A tyrosine, offering both an aromatic ring and a hydrogen-bonding hydroxyl, sits among the strands that form this site on a SnoaL-like protein from the Rhizobium/Agrobacterium group.

Target sequence: MAYRQPQNLQVIRPVQVLPETIDDFFTALNDEDLAGVVRGFASDAVINDQMQELSGIEEIIGWAEQDIIGFHVRAAILDTRLRPSGAIVSAKITGDFNAPGLPEPLIMLFYFVLSDNLIDQLIILRSGV

Starting design, a 63-residue minibinder: PESLQLKLFDIIEKYRGMKNKEKAFELAAKELEDERINGPDPDVTDEEFKFIINAAYFLLVRK

Predicted starting complex, target first:
């Protein structure tokens, strides 16, 4: 036996349970449920979507309506990592974008900061590395 | 090796508890710049790094 590979055949990893608020966000997004997409946000929440900043629930509703529902966005969760402040979610994103040059697959990182079980901050970054 | 974006979030968690939020950002930004230069992630463009630094400021200073 020249060497033995680790037993890395099909490592069954525990499914990390997302906080309900974050899980509901993705469920609503995938159902094109505008109210559900917005429901988990604190009233003074902020989003930074690729350096575009949105502040407060009215701007977040507009973003959800125009940029999520309006493009029929879908997110397939690939990985979740819990952090003391919330969670980091990696997802494959599809939708009716008119943006040439987007990678295929399009992978985005979502960093959720929770306060009192509401989304207080959300950062969305394109996975570039 | 972890991407710089994932290191961003780990670095942020290190400094999030500081009272002086501008100082927290200064420390996080310095660590991110060092990690970009010396880390194992060779493909970070100037534009991608701009987004990463903006995210650090947003997470540590805004709100």
């Amino acid at each position: 036996m020249a060497y033995r590979q680790p037993q890395n055949l099909q490592v069954i990893r525990p499914v990390q349970v997302l906080p309900e608020t974050i899980d509901d966000f993705f469920t609503a997004l995938n159902d094109e449920d505008l109210a559900g997409v917005v429901r988990g946000f604190a009233s003074d929440a902020v989003i930074n979507d690729q350096m575009q900043e949105l502040s407060g629930i009215e701007e977040i509703i507009g973003w959800a309506e125009q940029d999520i529902i309006g493009f029929h966005v879908r997110a397939a969760i690939l990985d979740t990592r819990l952090r003391p402040s919330g969670a980091i979610v990696s997802a494959k994103i599809t939708g009716d974008f008119n943006a040439p040059g987007l990678p295929e697959p399009l992978i985005m990182l979502f960093y959720f900061v929770l306060s009192d079980n509401l989304i207080d901050q959300l950062i969305i970054l394109r996975s570039g590395v | 090796p972890e991407s710089l974006q994932l290191k961003l979030f780990d670095i942020i968690e290190k400094y999030r508890g500081m009272k002086n939020k501008e100082k927290a950002f200064e420390l996080a930004a310095k660590e991110l710049e060092d990690e970009r230069i010396n880390g194992p992630d060779p493909d970070v463009t100037d534009e991608e790094f701009k987004f990463i630094i903006n995210a650090a400021y947003f997470l540590l200073v805004r709100k």

That tyrosine is the target's Tyr111. With Ile88, Leu109, Ile123 and Leu125 it makes a hydrophobic patch, bordered by polar and charged residues, which the binder faces with helices 1 and 3. All structures here are predicted, and every outcome is computed from the modelled interface rather than measured. Each mutation is made in the binder and compared with the working design, the best one so far.

## Design 1: Gln5Phe

Gln5Phe ranks worse than the start. The glutamine, in helix 1, rests against the target's Leu109 and Leu125 and hydrogen-bonds to the backbone of Arg126 and Gly128. Phenylalanine cannot form those bonds and only grazes the same residues, which probably explains the loss.

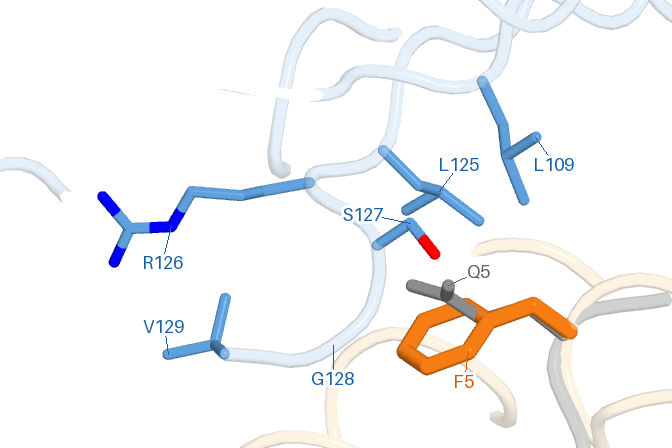
Gln5Phe (old side chain gray, new one orange) beside target Leu109 and Leu125 through Val129 (blue). Dashes in these pictures mark polar contacts in a single prediction; the discussion ignores those that don't recur across predictions.

## Design 2: Glu13His

Glu13His is predicted to impair binding. From helix 1, the glutamate lies against the target's Arg83 and Pro84 and hydrogen-bonds to Ser85 and Tyr111. Histidine keeps only the Pro84 contact, suggesting that its ring cannot meet the hydroxyls as a carboxylate does. Glu13 stays.

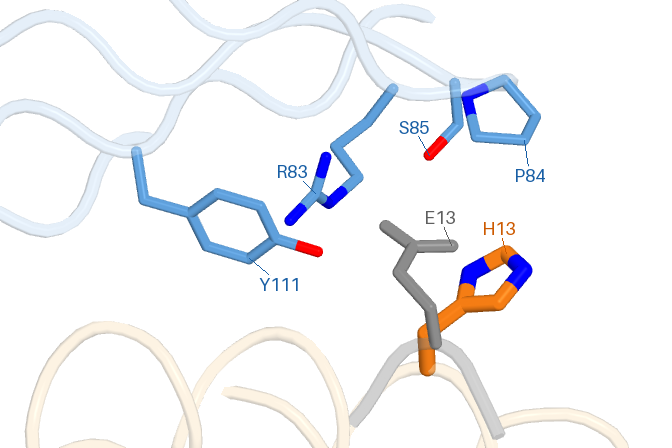
Glu13His with target Arg83, Pro84, Ser85 and Tyr111.

## Design 3: Leu8Ala

Leu8Ala ranks far better and gives the new working design. This helix 1 leucine only brushes the target's Leu125, and alanine makes no consistent contact. Elsewhere, binder Phe9 and Phe51 now reach Leu125, and Glu13 bonds to the backbone of target Ser85. The benefit seems indirect: less bulk may let the helices settle more closely.

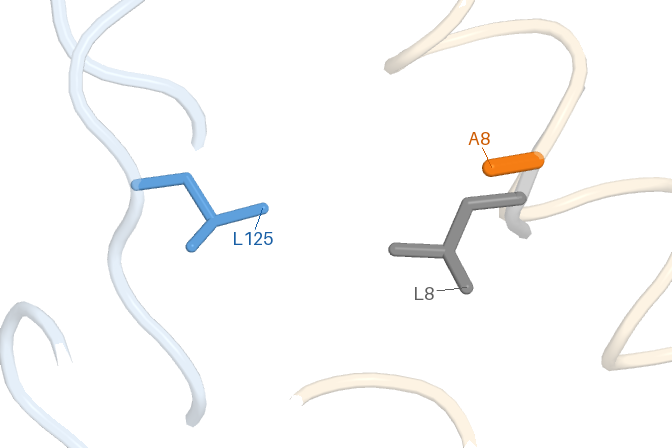
Leu8Ala near target Leu125.

## Design 4: Phe58Trp

Phe58Trp is predicted to be harmful and is dropped. The phenylalanine, in helix 3, covers target strand residues including Val46, Ile47, Asn48, Glu53 and Ile123. Tryptophan keeps these and adds a hydrogen bond to Glu53, but loses packing against target Gln121 and Leu122. The larger ring may fit this surface less well.

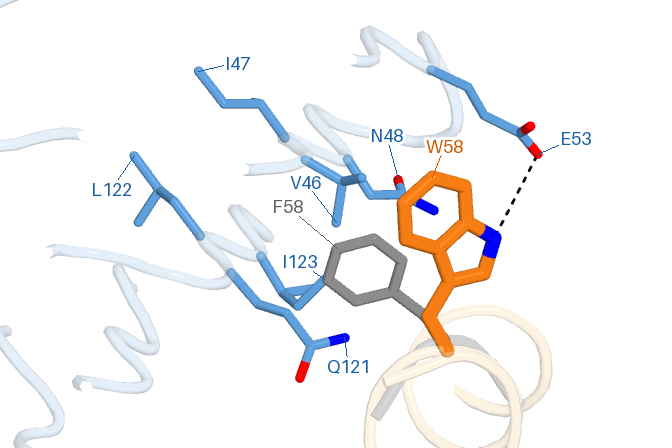
Phe58Trp among target Val46, Ile47, Asn48, Glu53 and Ile123.

## Design 5: Asp10His

With Asp10His, the rank is about the same. The helix 1 aspartate forms a salt bridge with target Arg83, whereas histidine hardly reaches the target. The bridge appears dispensable, or is offset by changes such as a new hydrogen bond from binder Ser3 to target Ser127. The working design keeps Asp10.

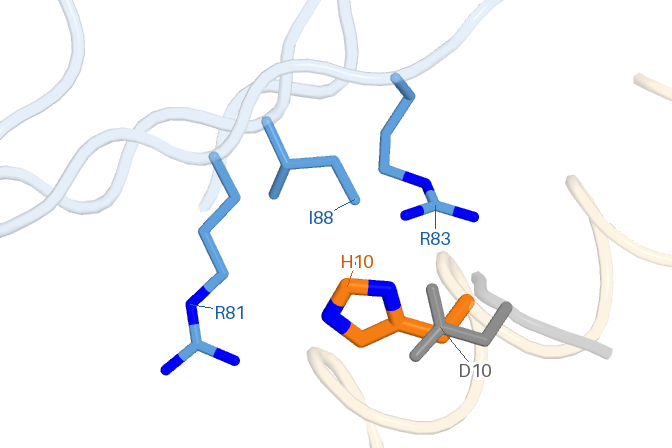
Asp10His with target Arg81, Arg83 and Ile88.

## Design 6: Glu13Leu

Glu13Leu ranks far worse and is rejected. Leucine has no polar group to replace the hydrogen bonds to target Ser85 and Tyr111, and the contact with Pro84 goes too. Together with the histidine result, this suggests that the site rewards a well-placed carboxylate more than simple bulk.

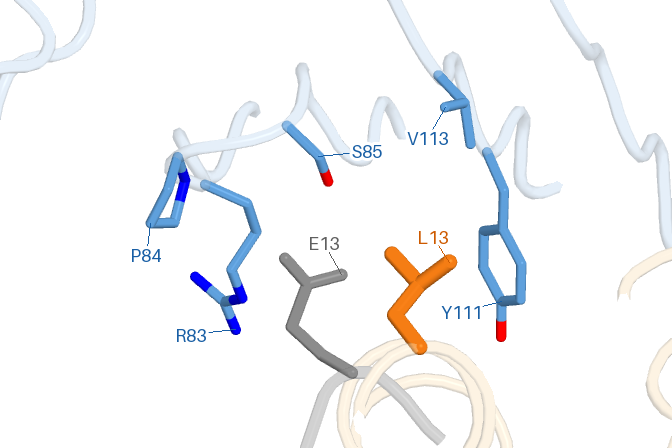
Glu13Leu with target Pro84, Ser85, Tyr111 and Val113.

## Design 7: Leu59Val

Leu59Val is predicted to improve binding and is carried forward. The helix 3 leucine touches target Tyr111 and Ile123, while valine reaches only Ile123. Meanwhile binder Phe9 gains contact with Ile123, and Gln5 shifts from target Leu109 to Leu125 and Arg126. A shorter side chain may leave helix 1 more room.

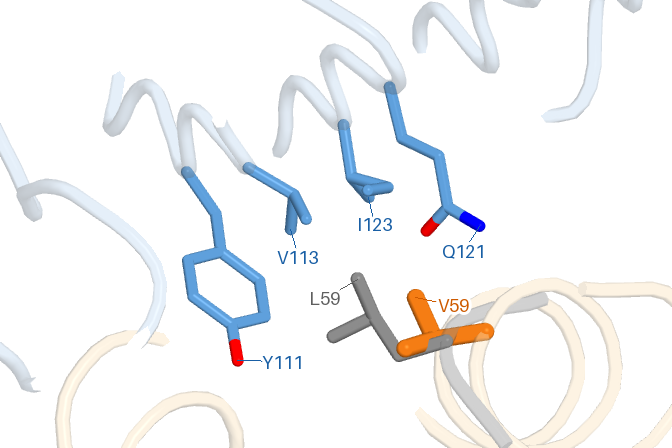
Leu59Val with target Tyr111, Val113, Gln121 and Ile123.

## Design 8: Phe51Ala

Phe51Ala is predicted to be harmless. The helix 3 ring leans on Gln50 and Met51 in a target loop, and alanine retains only Met51. A large hydrophobic residue can apparently sit at an interface and add little. With no gain, the mutation is not kept.

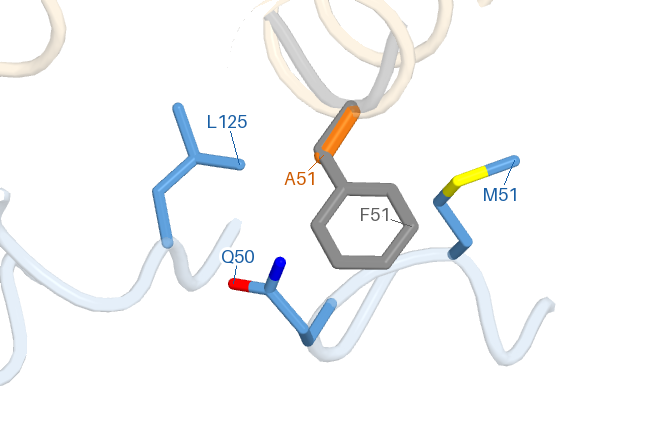
Phe51Ala with target Gln50, Met51 and Leu125.

## Design 9: Phe51Met

Phe51Met leaves the rank essentially unchanged and is not adopted. The flexible, nonpolar methionine keeps the contact with target Met51 but not Gln50. Binder Gln5 also lets go of target Arg126, at no evident cost.

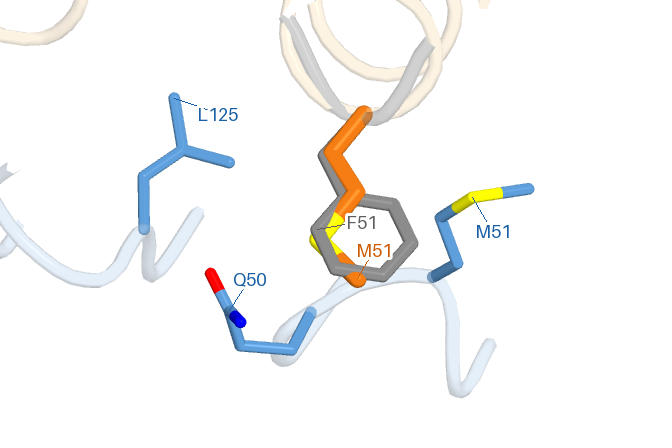
Phe51Met beside target Gln50, Met51 and Leu125.

## Design 10: Phe51Glu

Phe51Glu ranks about level with the working design. Its contacts change just as they do with methionine. Since small, flexible and charged replacements are all tolerated, the target's Met51 loop seems to ask for no particular chemistry here. The binder keeps Phe51.

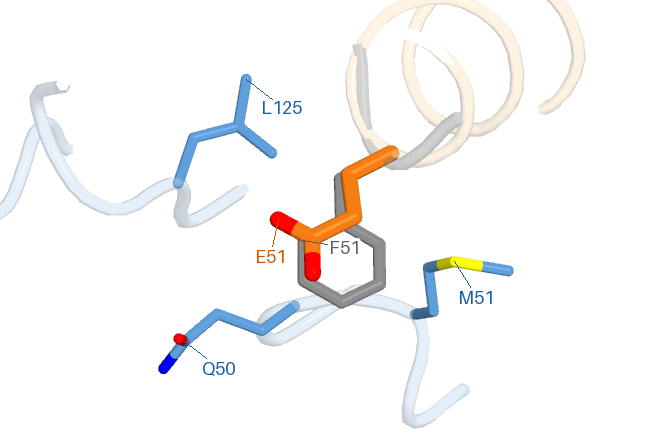
Phe51Glu near target Gln50, Met51 and Leu125.

## Design 11: Asp41Tyr and Val59Gly

Asp41Tyr and Val59Gly together are predicted to be helpful, and both enter the working design. Position 41, in a binder loop, has no stable target contact before or after. Glycine largely gives up valine's contact with target Ile123, while binder Arg16 moves from target Ser85 to hydrogen-bond with Tyr111 and Gln121. Space freed at 59 may admit the arginine, but neither mutation is tested alone.

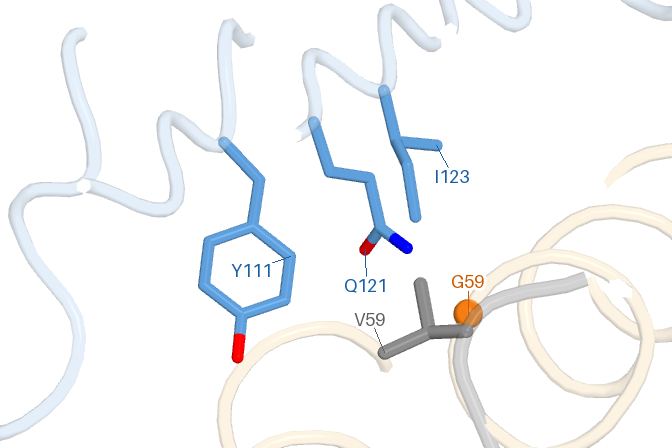
Val59Gly with target Tyr111, Gln121 and Ile123.

## Design 12: Phe9Val and Gly59Arg

Combining Phe9Val with Gly59Arg ranks far worse, so neither is kept. From helix 1, Phe9 spans the target's Ile88, Leu109, Tyr111, Ile123 and Leu125; valine reaches only Ile88 and Tyr111. Arginine fills the space at 59 and hydrogen-bonds to Tyr111, while binder Ile12 loses touch with that tyrosine. Lost hydrophobic cover, crowding or both could be responsible.

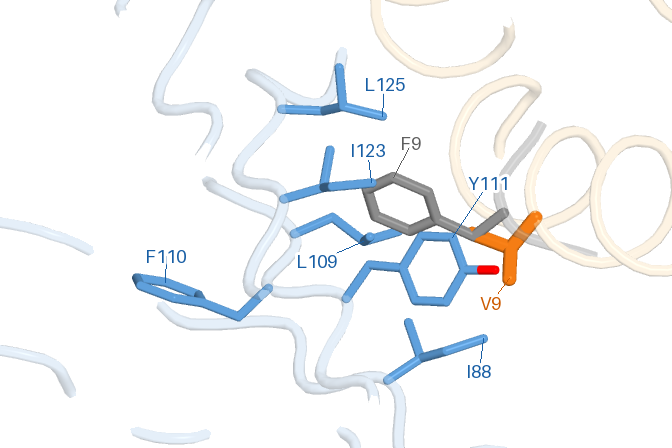
Phe9Val over target Ile88, Leu109, Tyr111, Ile123 and Leu125.

## Design 13: Phe58Ile

Phe58Ile makes little difference to predicted binding. Isoleucine keeps target Asn48, Glu53 and Ile123 but gives up Val46, Ile47 and Gln121. Set beside the tryptophan result, this suggests that a moderately sized hydrophobic group suffices, aromatic or not. Phe58 remains.

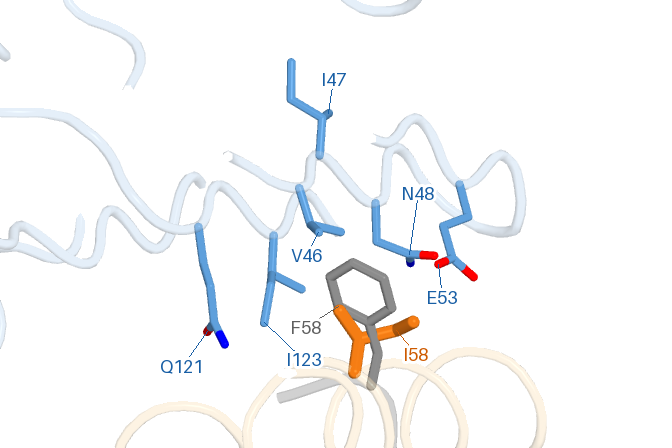
Phe58Ile among target Val46, Asn48, Glu53 and Ile123.

## Design 14: Ser3Thr and Arg16Pro

The pair Ser3Thr and Arg16Pro is predicted to impair binding and is discarded. In the binder's opening loop, threonine loosens serine's contact with target Val129. In helix 1, proline removes arginine's hydrogen bonds to target Tyr111 and Gln121, and nearby Glu13 loses its bond to the backbone of target Ser85. Proline, which tends to disrupt helices, is the likelier cause, though the effects are not separated.

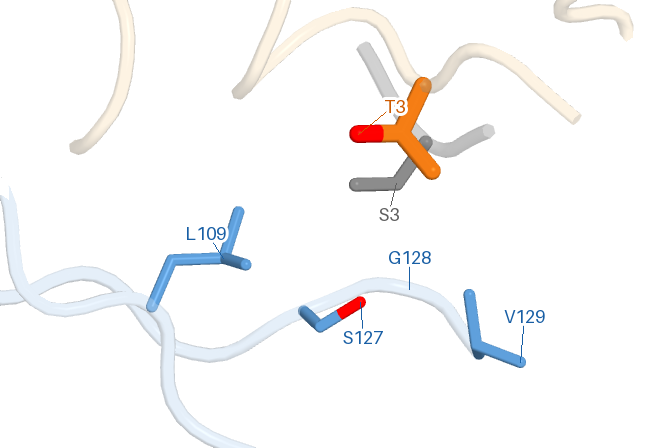
Ser3Thr with target Leu109, Ser127, Gly128 and Val129.

## Design 15: Arg16Lys and Lys63Arg

Arg16Lys with Lys63Arg is predicted to be harmless. Lysine at 16 still lies against target Tyr111 and bonds to Gln121. At the binder's C-terminus, arginine preserves the salt bridge to target Asp120 but not the contact with Val46. Both swaps conserve a long, positive side chain, which may explain the tolerance. Neither is adopted.

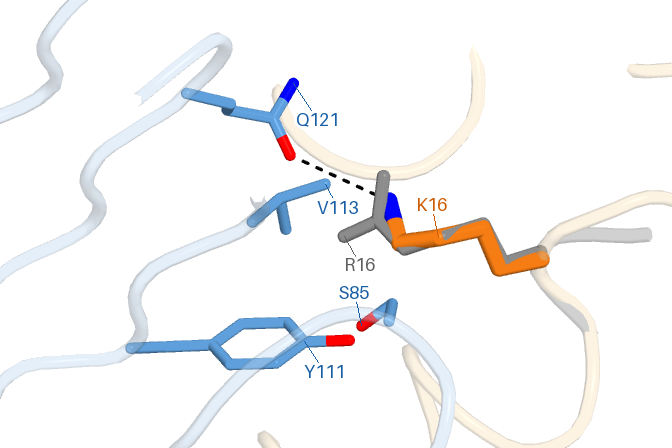
Arg16Lys with target Ser85, Tyr111, Val113 and Gln121.

## Design 16: Asn54Asp

The rank holds roughly steady with Asn54Asp. Either side chain, projecting from helix 3, hydrogen-bonds to target Asn48 and touches Met51. Aspartate brings a negative charge close to target Glu53, but any repulsion appears minor. The working design retains Asn54.

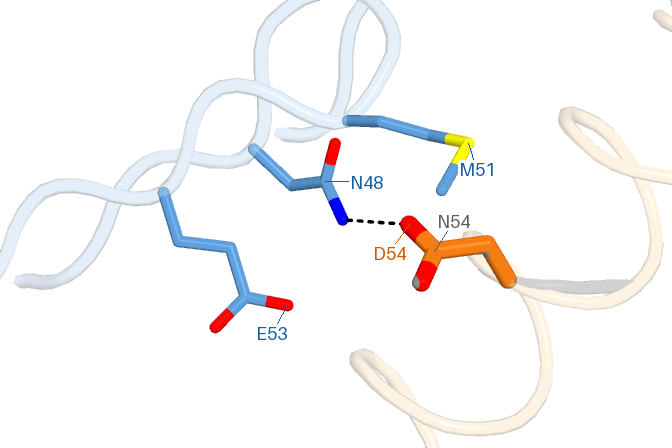
Asn54Asp with target Asn48, Met51 and Glu53.

## Design 17: Leu6Tyr and Ile12Arg

Leu6Tyr plus Ile12Arg, both in helix 1, ranks worse and is set aside. Tyrosine presses against target Arg81, Ile88 and Leu109, which leucine only skims. Arginine keeps isoleucine's contact with target Tyr111 and adds hydrogen bonds to it and Gln121. These gains do not explain the decline. Binder Arg16 does lose its bond to Tyr111, so the arginines may compete, but either mutation could be at fault.

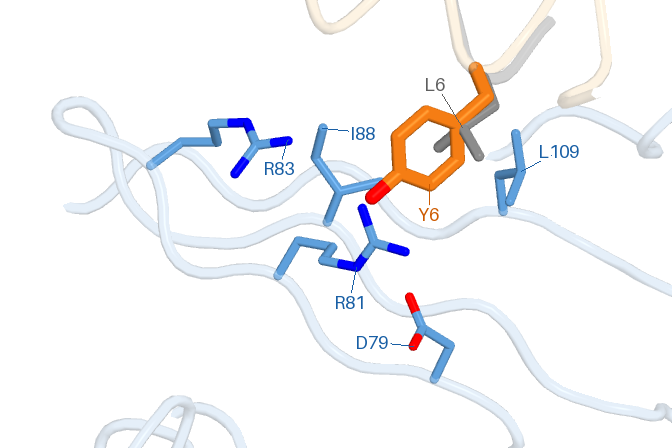
Leu6Tyr with target Arg81, Ile88 and Leu109.

## Design 18: Lys50Asn and Arg62Lys

Together, Lys50Asn and Arg62Lys leave predicted binding much as it is. In helix 3, the shorter asparagine nearly loses contact with target Met51, while lysine at 62 maintains the salt bridge to target Glu53. Either positive residue seems to serve there. Neither mutation is carried forward.

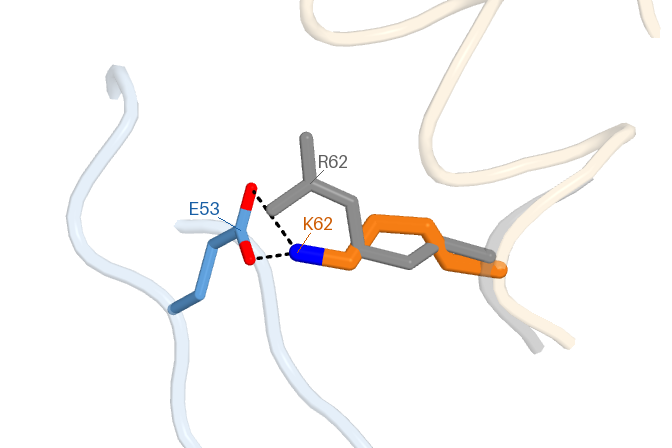
Arg62Lys beside target Glu53.

## Design 19: Arg16Lys

On its own, Arg16Lys ranks about the same and is not kept. Lysine loses the hydrogen bond to target Tyr111 but still rests against that residue and bonds to Gln121. As in design 15, those remaining contacts appear sufficient.

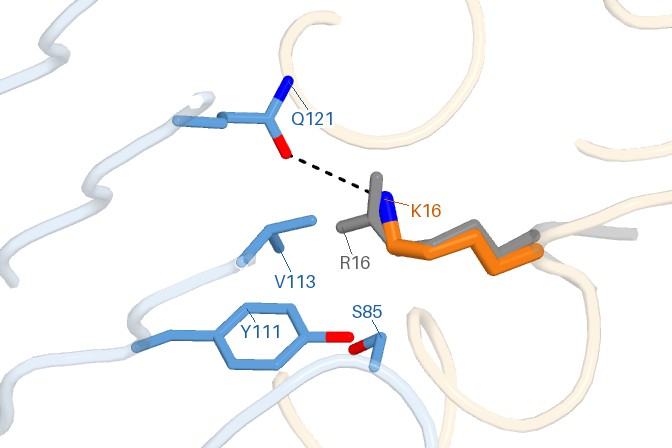
Arg16Lys near target Ser85, Tyr111, Val113 and Gln121.

## What the target wants

The best overall is design 11, which differs from the start by Leu8Ala, Asp41Tyr and Leu59Gly. It ranks far better than the start, and its interface is predicted with confidence.

Final sequence: PESLQLKAFDIIEKYRGMKNKEKAFELAAKELEDERINGPYPDVTDEEFKFIINAAYFGLVRK

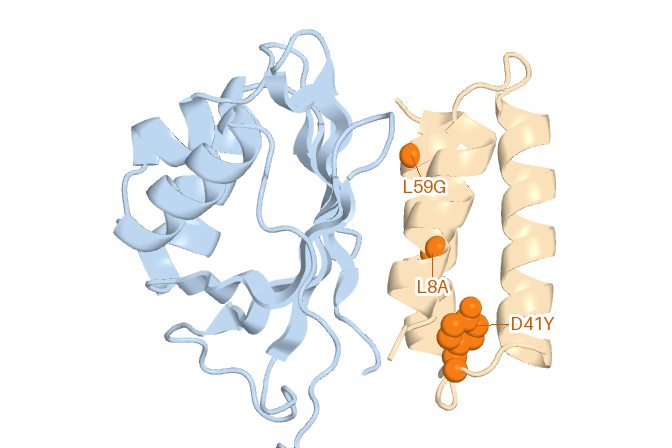
The final complex, with the target pale blue, the binder pale orange and side chains that differ from the start as orange spheres.

On binder helix 1, the predictions favor a hydrophobic center flanked by hydrogen bonds. Position 13 has the clearest preference, for a glutamate facing target Ser85 and Tyr111, and position 5 prefers a glutamine that reaches the target backbone. Between them, Phe9 covers the hydrophobic patch, although its importance is inferred from its contacts and a paired mutation. Position 16 accepts arginine or lysine.

On helix 3, they favor phenylalanine or isoleucine at 58, over target Ile123. The polar contacts nearby tolerate conservative swaps: asparagine or aspartate at 54 for target Asn48, and either positive residue at 62 and 63 for target Glu53 and Asp120. Binder positions 10, 50 and 51 appear permissive.

The predictions also favor small residues beside the main contacts: alanine at 8, and valine or probably glycine at 59. They disfavor phenylalanine at 5, histidine or leucine at 13, and tryptophan at 58. On the evidence of pairs only, they also argue against valine at 9 with arginine at 59, threonine at 3 with proline at 16, and tyrosine at 6 with arginine at 12.